User: What chemical problem does a binder face on this type II toxin-antitoxin PemK/MazF family toxin?

Reply: The site is a proline-rich loop beside a helix. Prolines offer nonpolar rings but no backbone NH, so a binder must fit their shape while satisfying nearby polar groups. Every structure and outcome here is computed, with no input from binding measurements.

User: The target is: MKIVSISQDFFDLVDGDRELMLKHNRPCIVVVRLRFRAKRRDFAVPLRSNIAPNVPKDQYFALPPRPTTRPGCRHGIHYIKMFPIAKSYQRRFRTEGSAYYETLQRIIDGNTKRIVSECQSYLDRYEREGRPRFAVDIDRIVGLLEGEK

The starting minibinder, 65 residues long, is: GEEEREARVEAIMEELARLFERYGLEDMATESYLRNFAEWLLDQGITTPDDIEDFFLMMFDLEAQ

Folding the sequences together gives this model.
């Protein structure tokens, strides 16, 4: 499961969701072939360094904090911020020369099955119960991607 | 409980502080970073001095002294 960044072209296409994390060079993981509304799609799931302490622990996969992580905040792969993504919008996130990111990659690789399962569980709840508060509007982005032909 | 968790977090923070000092990285070892790091280590079950040092050395790309 590789760490990527998302091209500006994607953000230009899908602009208009306040919950979509638009920060330049934000690292994401890509989870392939998740099921959403009877279709298999790839999803980008952002890494966030300042997940607030009151965010339920089942909304993210915890990672080691950064020195810049605010007091009490968590670093993690934040499931409710995930969005569908095509390969054409994925860019390499350079991890070479960073022992920290190489450590993150090892942790992610050792937990791939758990992360995939929790991502799929989130999407199942999204379909069943509707978009939760503070979540990316996945249905809107699916529509924009499918309208691009 | 919460008091026992706090005592364990503080013990890990003390171990981390010793490691940051031993390897010359004291300047980055603020109380807030030590606490966030210790909380994560505790949640992962990385709680013995040997395990904490092994993780620390890997994350900072260091050789054991």
């Amino acid at each position: 499961m590789k760490i990527v960044s998302i091209s500006q072209d994607f953000f230009d296409l899908v602009d208009g969701d306040r919950e979509l994390m638009l920060k330049h060079n934000r690292p994401c993981i890509v989870v392939v072939r998740l099921r959403f509304r009877a279709k298999r799609r790839d999803f980008a799931v952002p890494l966030r360094s300042n997940i607030a302490p009151n965010v339920p622990k089942d909304q993210y996969f915890a990672l080691p904090p950064r020195p810049t992580t605010r007091p009490g905040c968590r670093h993690g792969i934040h499931y409710i911020k995930m969005f569908p993504i095509a390969k054409s919008y994925q860019r390499r996130f350079r991890t070479e020369g960073s022992a920290y990111y190489e450590t993150l990659q090892r942790i992610i690789d050792g937990n791939t099955k758990r992360i995939v399962s929790e991502c799929q569980s989130y999407l199942d709840r999204y379909e069943r119960e509707g978009r939760p508060r503070f979540a990316v509007d996945i249905d809107r982005i699916v529509g924009l991607l499918e309208g691009e032909k | 409980g919460e008091e026992e968790r706090e005592a364990r977090v503080e013990a890990i923070m003390e171990e981390l502080a010793r490691l940051f000092e031993r390897y010359g990285l004291e300047d980055m070892a603020t109380e807030s970073y030590l606490r966030n790091f210790a909380e994560w280590l505790l949640d992962q079950g990385i709680t013995t001095p040997d395990d904490i040092e092994d993780f620390f050395l890997m994350m900072f790309d260091l050789e054991a002294q």

How do they meet?

Reply: On binder helix 2, Tyr33, Asn36 and Trp40 follow the target loop. On helix 3, Phe55 and Met59 face the target helix.

User: The first design edits the binder with Phe37Leu/Met59Leu. Phe37, in helix 2, grazes target Pro65, and Met59 rests on target Tyr100. What happens?

Reply: The pair is predicted to improve binding, making this the current lead. Leu37 settles against target Pro65, and Leu59 against target Tyr100 and Thr103. New hydrogen bonds join binder Trp40 to the target Ala62 backbone, and the binder Met58 backbone to target Thr103. The leucines may fit more snugly, though their contributions cannot be separated.

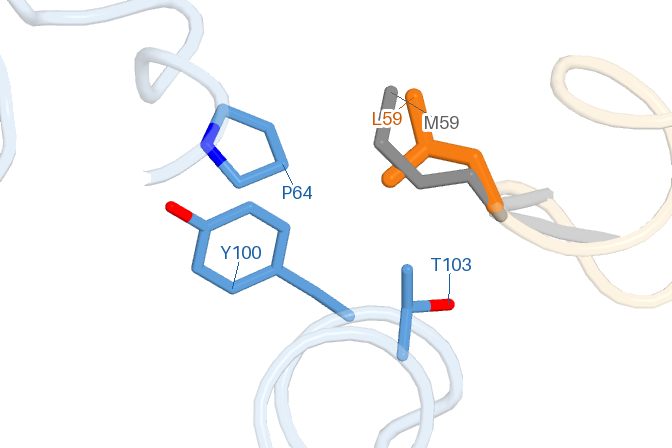
Met59Leu, with the old side chain gray, the new one orange, and target Pro64, Tyr100 and Thr103 blue. In every panel, a dashed line is a polar contact in that particular model; a bond that most other predictions lack is treated as absent in the text.

User: What about Asp43Glu/Leu59Phe/Phe60Leu? Asp43, in helix 2, forms a salt bridge with target Lys57, Leu59 contacts target Tyr100 and Thr103, and Phe60 brushes target Ala99.

Reply: This is predicted to be strongly deleterious. No reliable pose emerges, so contacts cannot explain why.

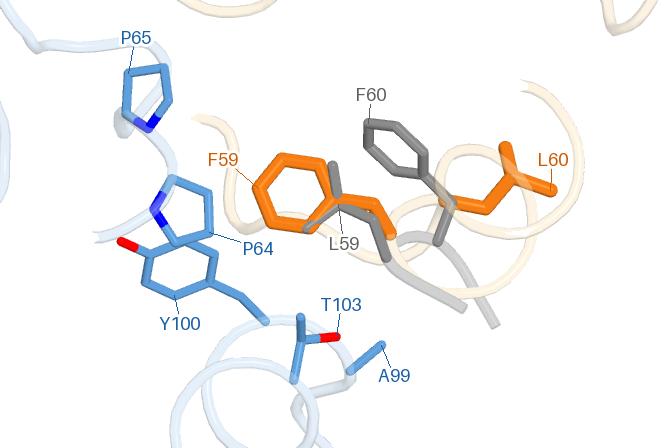
Leu59Phe/Phe60Leu near target Pro64, Pro65, Ala99, Tyr100 and Thr103.

User: And Phe55Met/Leu59Asn? Phe55 lies against target Pro64 and Thr103, beside Leu59's patch.

Reply: It is predicted to impair binding severely, and the binder's placement is uncertain. Losing an aromatic ring and adding an amide may undermine nonpolar packing.

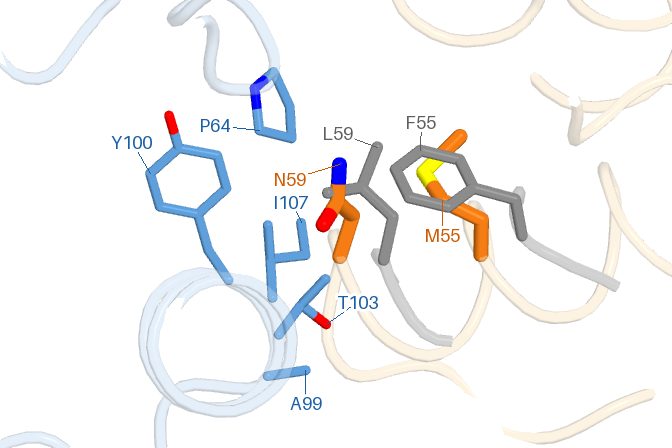
Phe55Met/Leu59Asn with target Pro64, Tyr100, Thr103 and Ile107.

User: Phe55Met/Leu59Glu replaces the same two packing residues. How does it fare?

Reply: It is predicted to be highly deleterious, again without a dependable pose. Burying a carboxylate could be costly, but both designs share Phe55Met, so position 59 cannot be singled out.

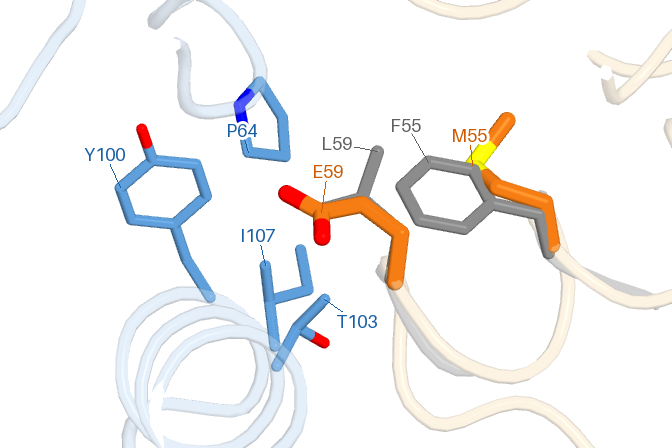
Phe55Met/Leu59Glu laid onto the earlier design's pose, beside target Pro64, Tyr100, Thr103 and Ile107.

User: What does Met58Gln/Leu59Ser do? Both old side chains touch target Thr103, and Leu59 also meets target Tyr100.

Reply: It is predicted to impair binding greatly. Both new residues only skim the target helix, while binder Tyr33 loses target Pro65 and binder Trp40 loses its hydrogen bond to target Ala62. Polar side chains probably cover this patch poorly.

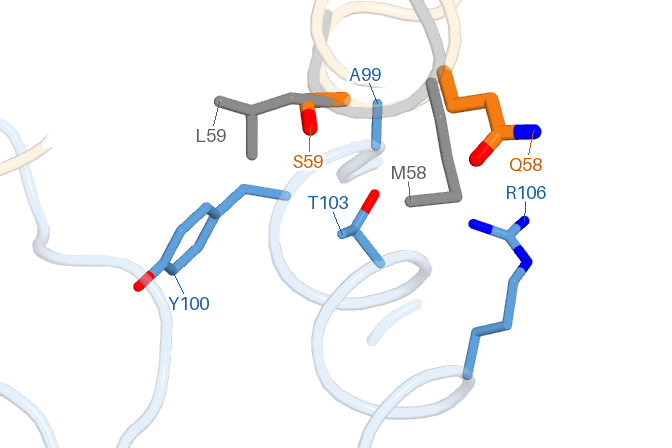
Met58Gln/Leu59Ser facing target Ala99, Tyr100, Thr103 and Arg106.

User: And Ser32Trp/Leu59His? Ser32, in helix 2, sits on target Pro71, and Leu59 on the target helix.

Reply: The design is predicted to be strongly deleterious. With no trustworthy pose, tryptophan's bulk and histidine's polarity are only possible causes.

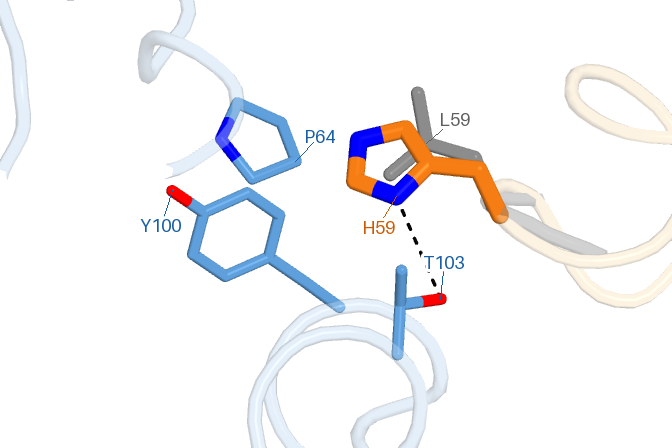
Leu59His beside target Pro64, Tyr100 and Thr103.

User: Consider Asp43Glu/Met58Ser/Asp61Glu. Asp43 pairs with target Lys57, Met58 meets target Thr103, and Asp61, just past helix 3, grazes target Ala99.

Reply: These edits are predicted to impair binding severely. Yet Glu43 bridges target Lys57 and Arg74, and Ser58 keeps the backbone hydrogen bond while adding one to target Arg106. Those gains may be outweighed by lost packing at 58, or by Glu61, which rests on target Ala99 near the like-charged target Glu102.

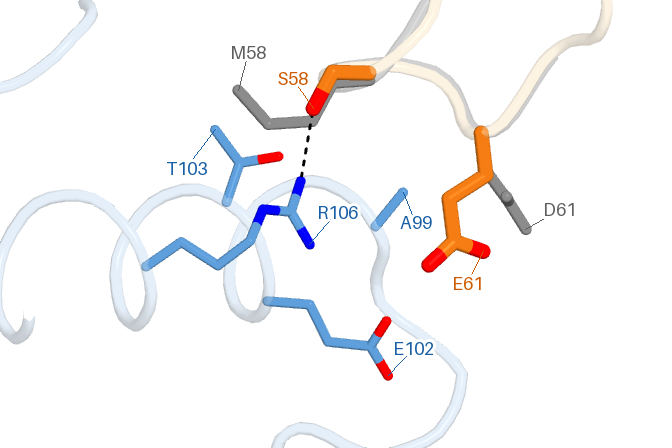
Met58Ser/Asp61Glu with target Ala99, Glu102, Thr103 and Arg106.

User: What about Glu2Arg/Asp61Gly? Glu2, in helix 1, has no lasting target contact, and Asp61 has only its light touch on target Ala99.

Reply: The pair is predicted to improve binding greatly and joins the two leucines in the current lead. Contacts at both positions are essentially unchanged and do not explain it. Removing negative charge near target Glu102 might help, but neither edit is isolated.

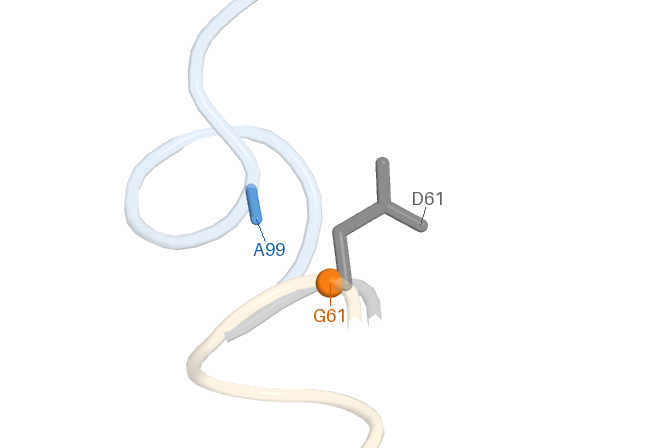
Asp61Gly near target Ala99.

User: And Ala7Arg/Met58Arg? Ala7, in helix 1, is off the interface, while Met58 now lies against target Thr103 and Arg106.

Reply: This is predicted to be deleterious. Arg58 still touches target Arg106 but loses the packing and hydrogen bond to target Thr103. Repulsion between the arginines is a plausible cause.

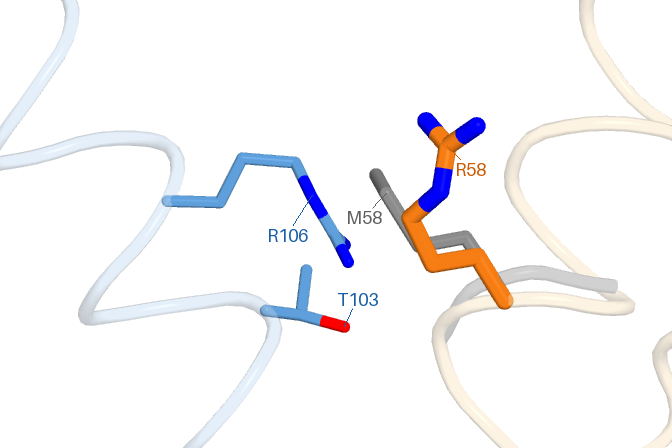
Met58Arg beside target Thr103 and Arg106.

User: How about Met28Leu/Gln44Asn/Asp50Glu? Met28, in the loop before helix 2, leans on target Pro67; the others have no regular target partner.

Reply: The design is predicted to be neutral, so the current lead stays. Leu28 keeps that proline contact, suggesting that another nonpolar side chain can serve.

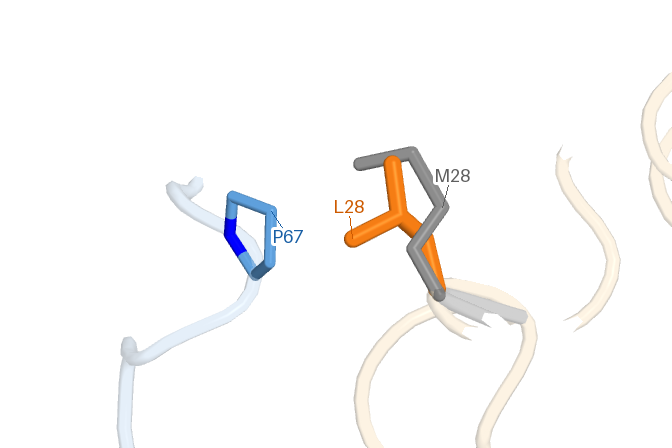
Met28Leu beside target Pro67.

User: What follows from Asn36Gly/Phe60Arg? Asn36 touches target Pro65 and hydrogen-bonds to the backbone of target Thr69, Arg70 and Gly72. Phe60 skims target Ala99.

Reply: The edits are predicted to impair binding. Gly36 loses those hydrogen bonds, while Arg60 stays peripheral. Binder Trp40 and Phe55 also lose contacts, although binder Glu63 gains a salt bridge with target Arg106. The missing amide likely helps hold helix 2 against the loop.

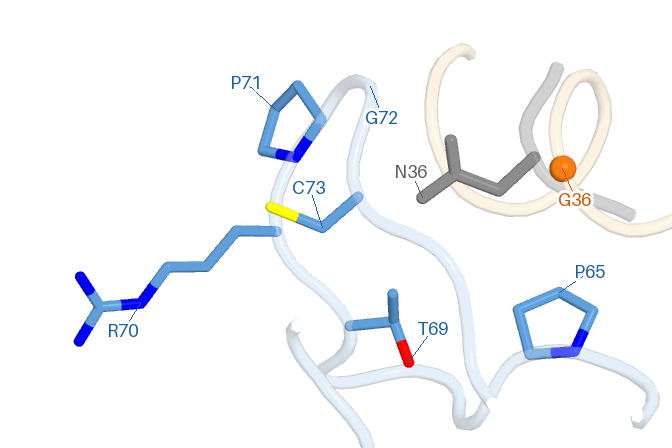
Asn36Gly with target Pro65 and the stretch from Thr69 to Cys73.

User: And Phe55Val/Leu59Met/Phe60Leu? Phe55 covers target Pro64 and Thr103, Leu59 meets target Tyr100 and Thr103, and Phe60 grazes target Ala99.

Reply: Together they are predicted to be highly deleterious. Met59 keeps its position's partners and adds target Pro64, and Leu60 remains marginal, but Val55 makes no stable contact. Valine is probably too short to replace the ring.

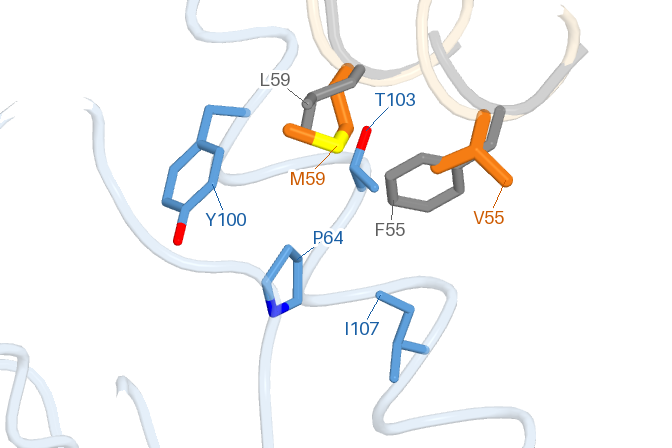
Phe55Val/Leu59Met facing target Pro64, Tyr100, Thr103 and Ile107.

User: What about Met28Trp/Tyr33Met? Met28 touches target Pro67, and Tyr33 spans target Pro65, Arg66 and Pro67.

Reply: This is predicted to impair binding sharply. Trp28 retains its proline contact, but Met33 only brushes the loop, and binder Trp40 loses target Pro65. Losing tyrosine's broad ring seems the likelier cause.

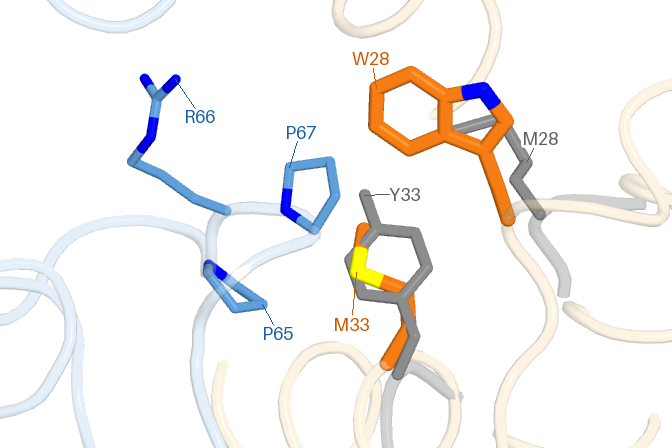
Met28Trp/Tyr33Met along target Pro65, Arg66 and Pro67.

User: Consider Glu39Arg/Asp50Glu/Glu63Lys, in helix 2, helix 3 and the tail. None of the old residues consistently touches the target in the current lead.

Reply: The combination is predicted to be beneficial, and all three edits enter the current lead. Arg39 merely grazes target Gly72 and the others stay unengaged, so contacts offer little explanation. The binder's less negative overall charge may matter.

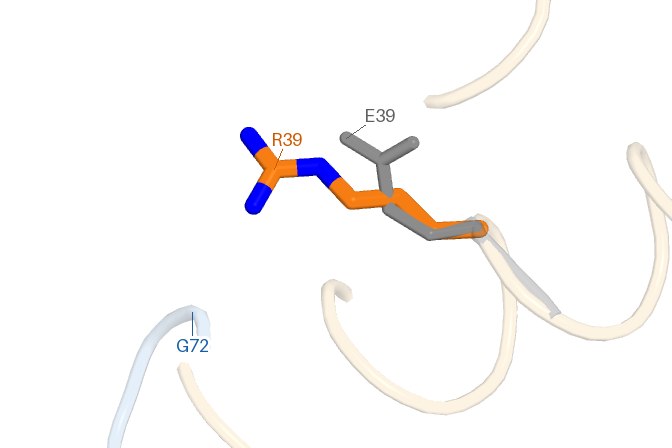
Glu39Arg near target Gly72.

User: And Tyr33Leu/Leu59Phe? Tyr33 lies along target Pro65 to Pro67, and Leu59 against target Tyr100 and Thr103.

Reply: The pair is predicted to be strongly deleterious. Leu33 hardly reaches the loop, Phe59 trades target Thr103 for target Pro64, and binder Met28 and Phe55 lose packing. Position 33 may need its ring, while a ring at 59 may crowd its neighbours.

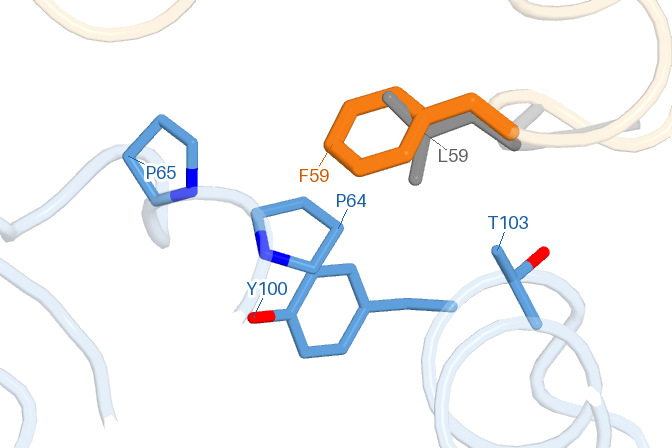
Leu59Phe with target Pro64, Pro65, Tyr100 and Thr103.

User: What does Ala7Arg/Asp27His do? Neither Ala7 nor loop residue Asp27 holds a target contact.

Reply: It is predicted to be neutral and is not kept. Neither new residue engages the target, and binder Met28 slips off target Pro67. Ala7Arg seems tolerated, which points to Met58Arg as the problem in their earlier pairing.

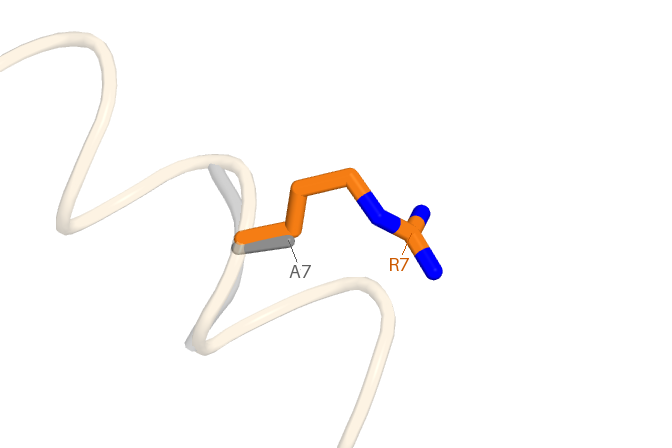
Ala7Arg, with no target residue close enough to draw.

User: Which design is best overall?

Reply: The current lead, Glu2Arg/Phe37Leu/Glu39Arg/Asp50Glu/Met59Leu/Asp61Gly/Glu63Lys, is predicted to improve binding greatly over the start, with a confidently modelled interface.

Its sequence is: GREEREARVEAIMEELARLFERYGLEDMATESYLRNLARWLLDQGITTPEDIEDFFLMLFGLKAQ

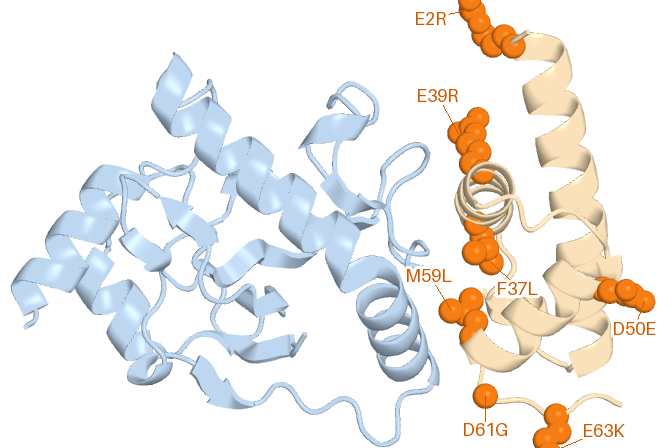
The final complex, with the target pale blue, the binder pale orange and side chains that differ from the start as orange spheres.

User: What does this target want from a binder?

Reply: Along the target loop, the predictions favor aromatic binder residues Tyr33 and Trp40, Leu37 beside them, and Asn36's amide reaching the target backbone. Trp40 is never edited, so its role is inferred from contacts. Binder Asp43 supplies a salt bridge to target Lys57.

Against the target helix, they favor a nonpolar binder patch: a ring at 55, methionine at 58 and leucine at 59. Fewer acidic residues around the edges also accompany predicted gains.

They disfavor losing the ring at 33 or 55, removing the amide at 36, placing polar or charged side chains at 58 or 59, and phenylalanine at 59. Because every design combines edits, each single-position preference remains an inference.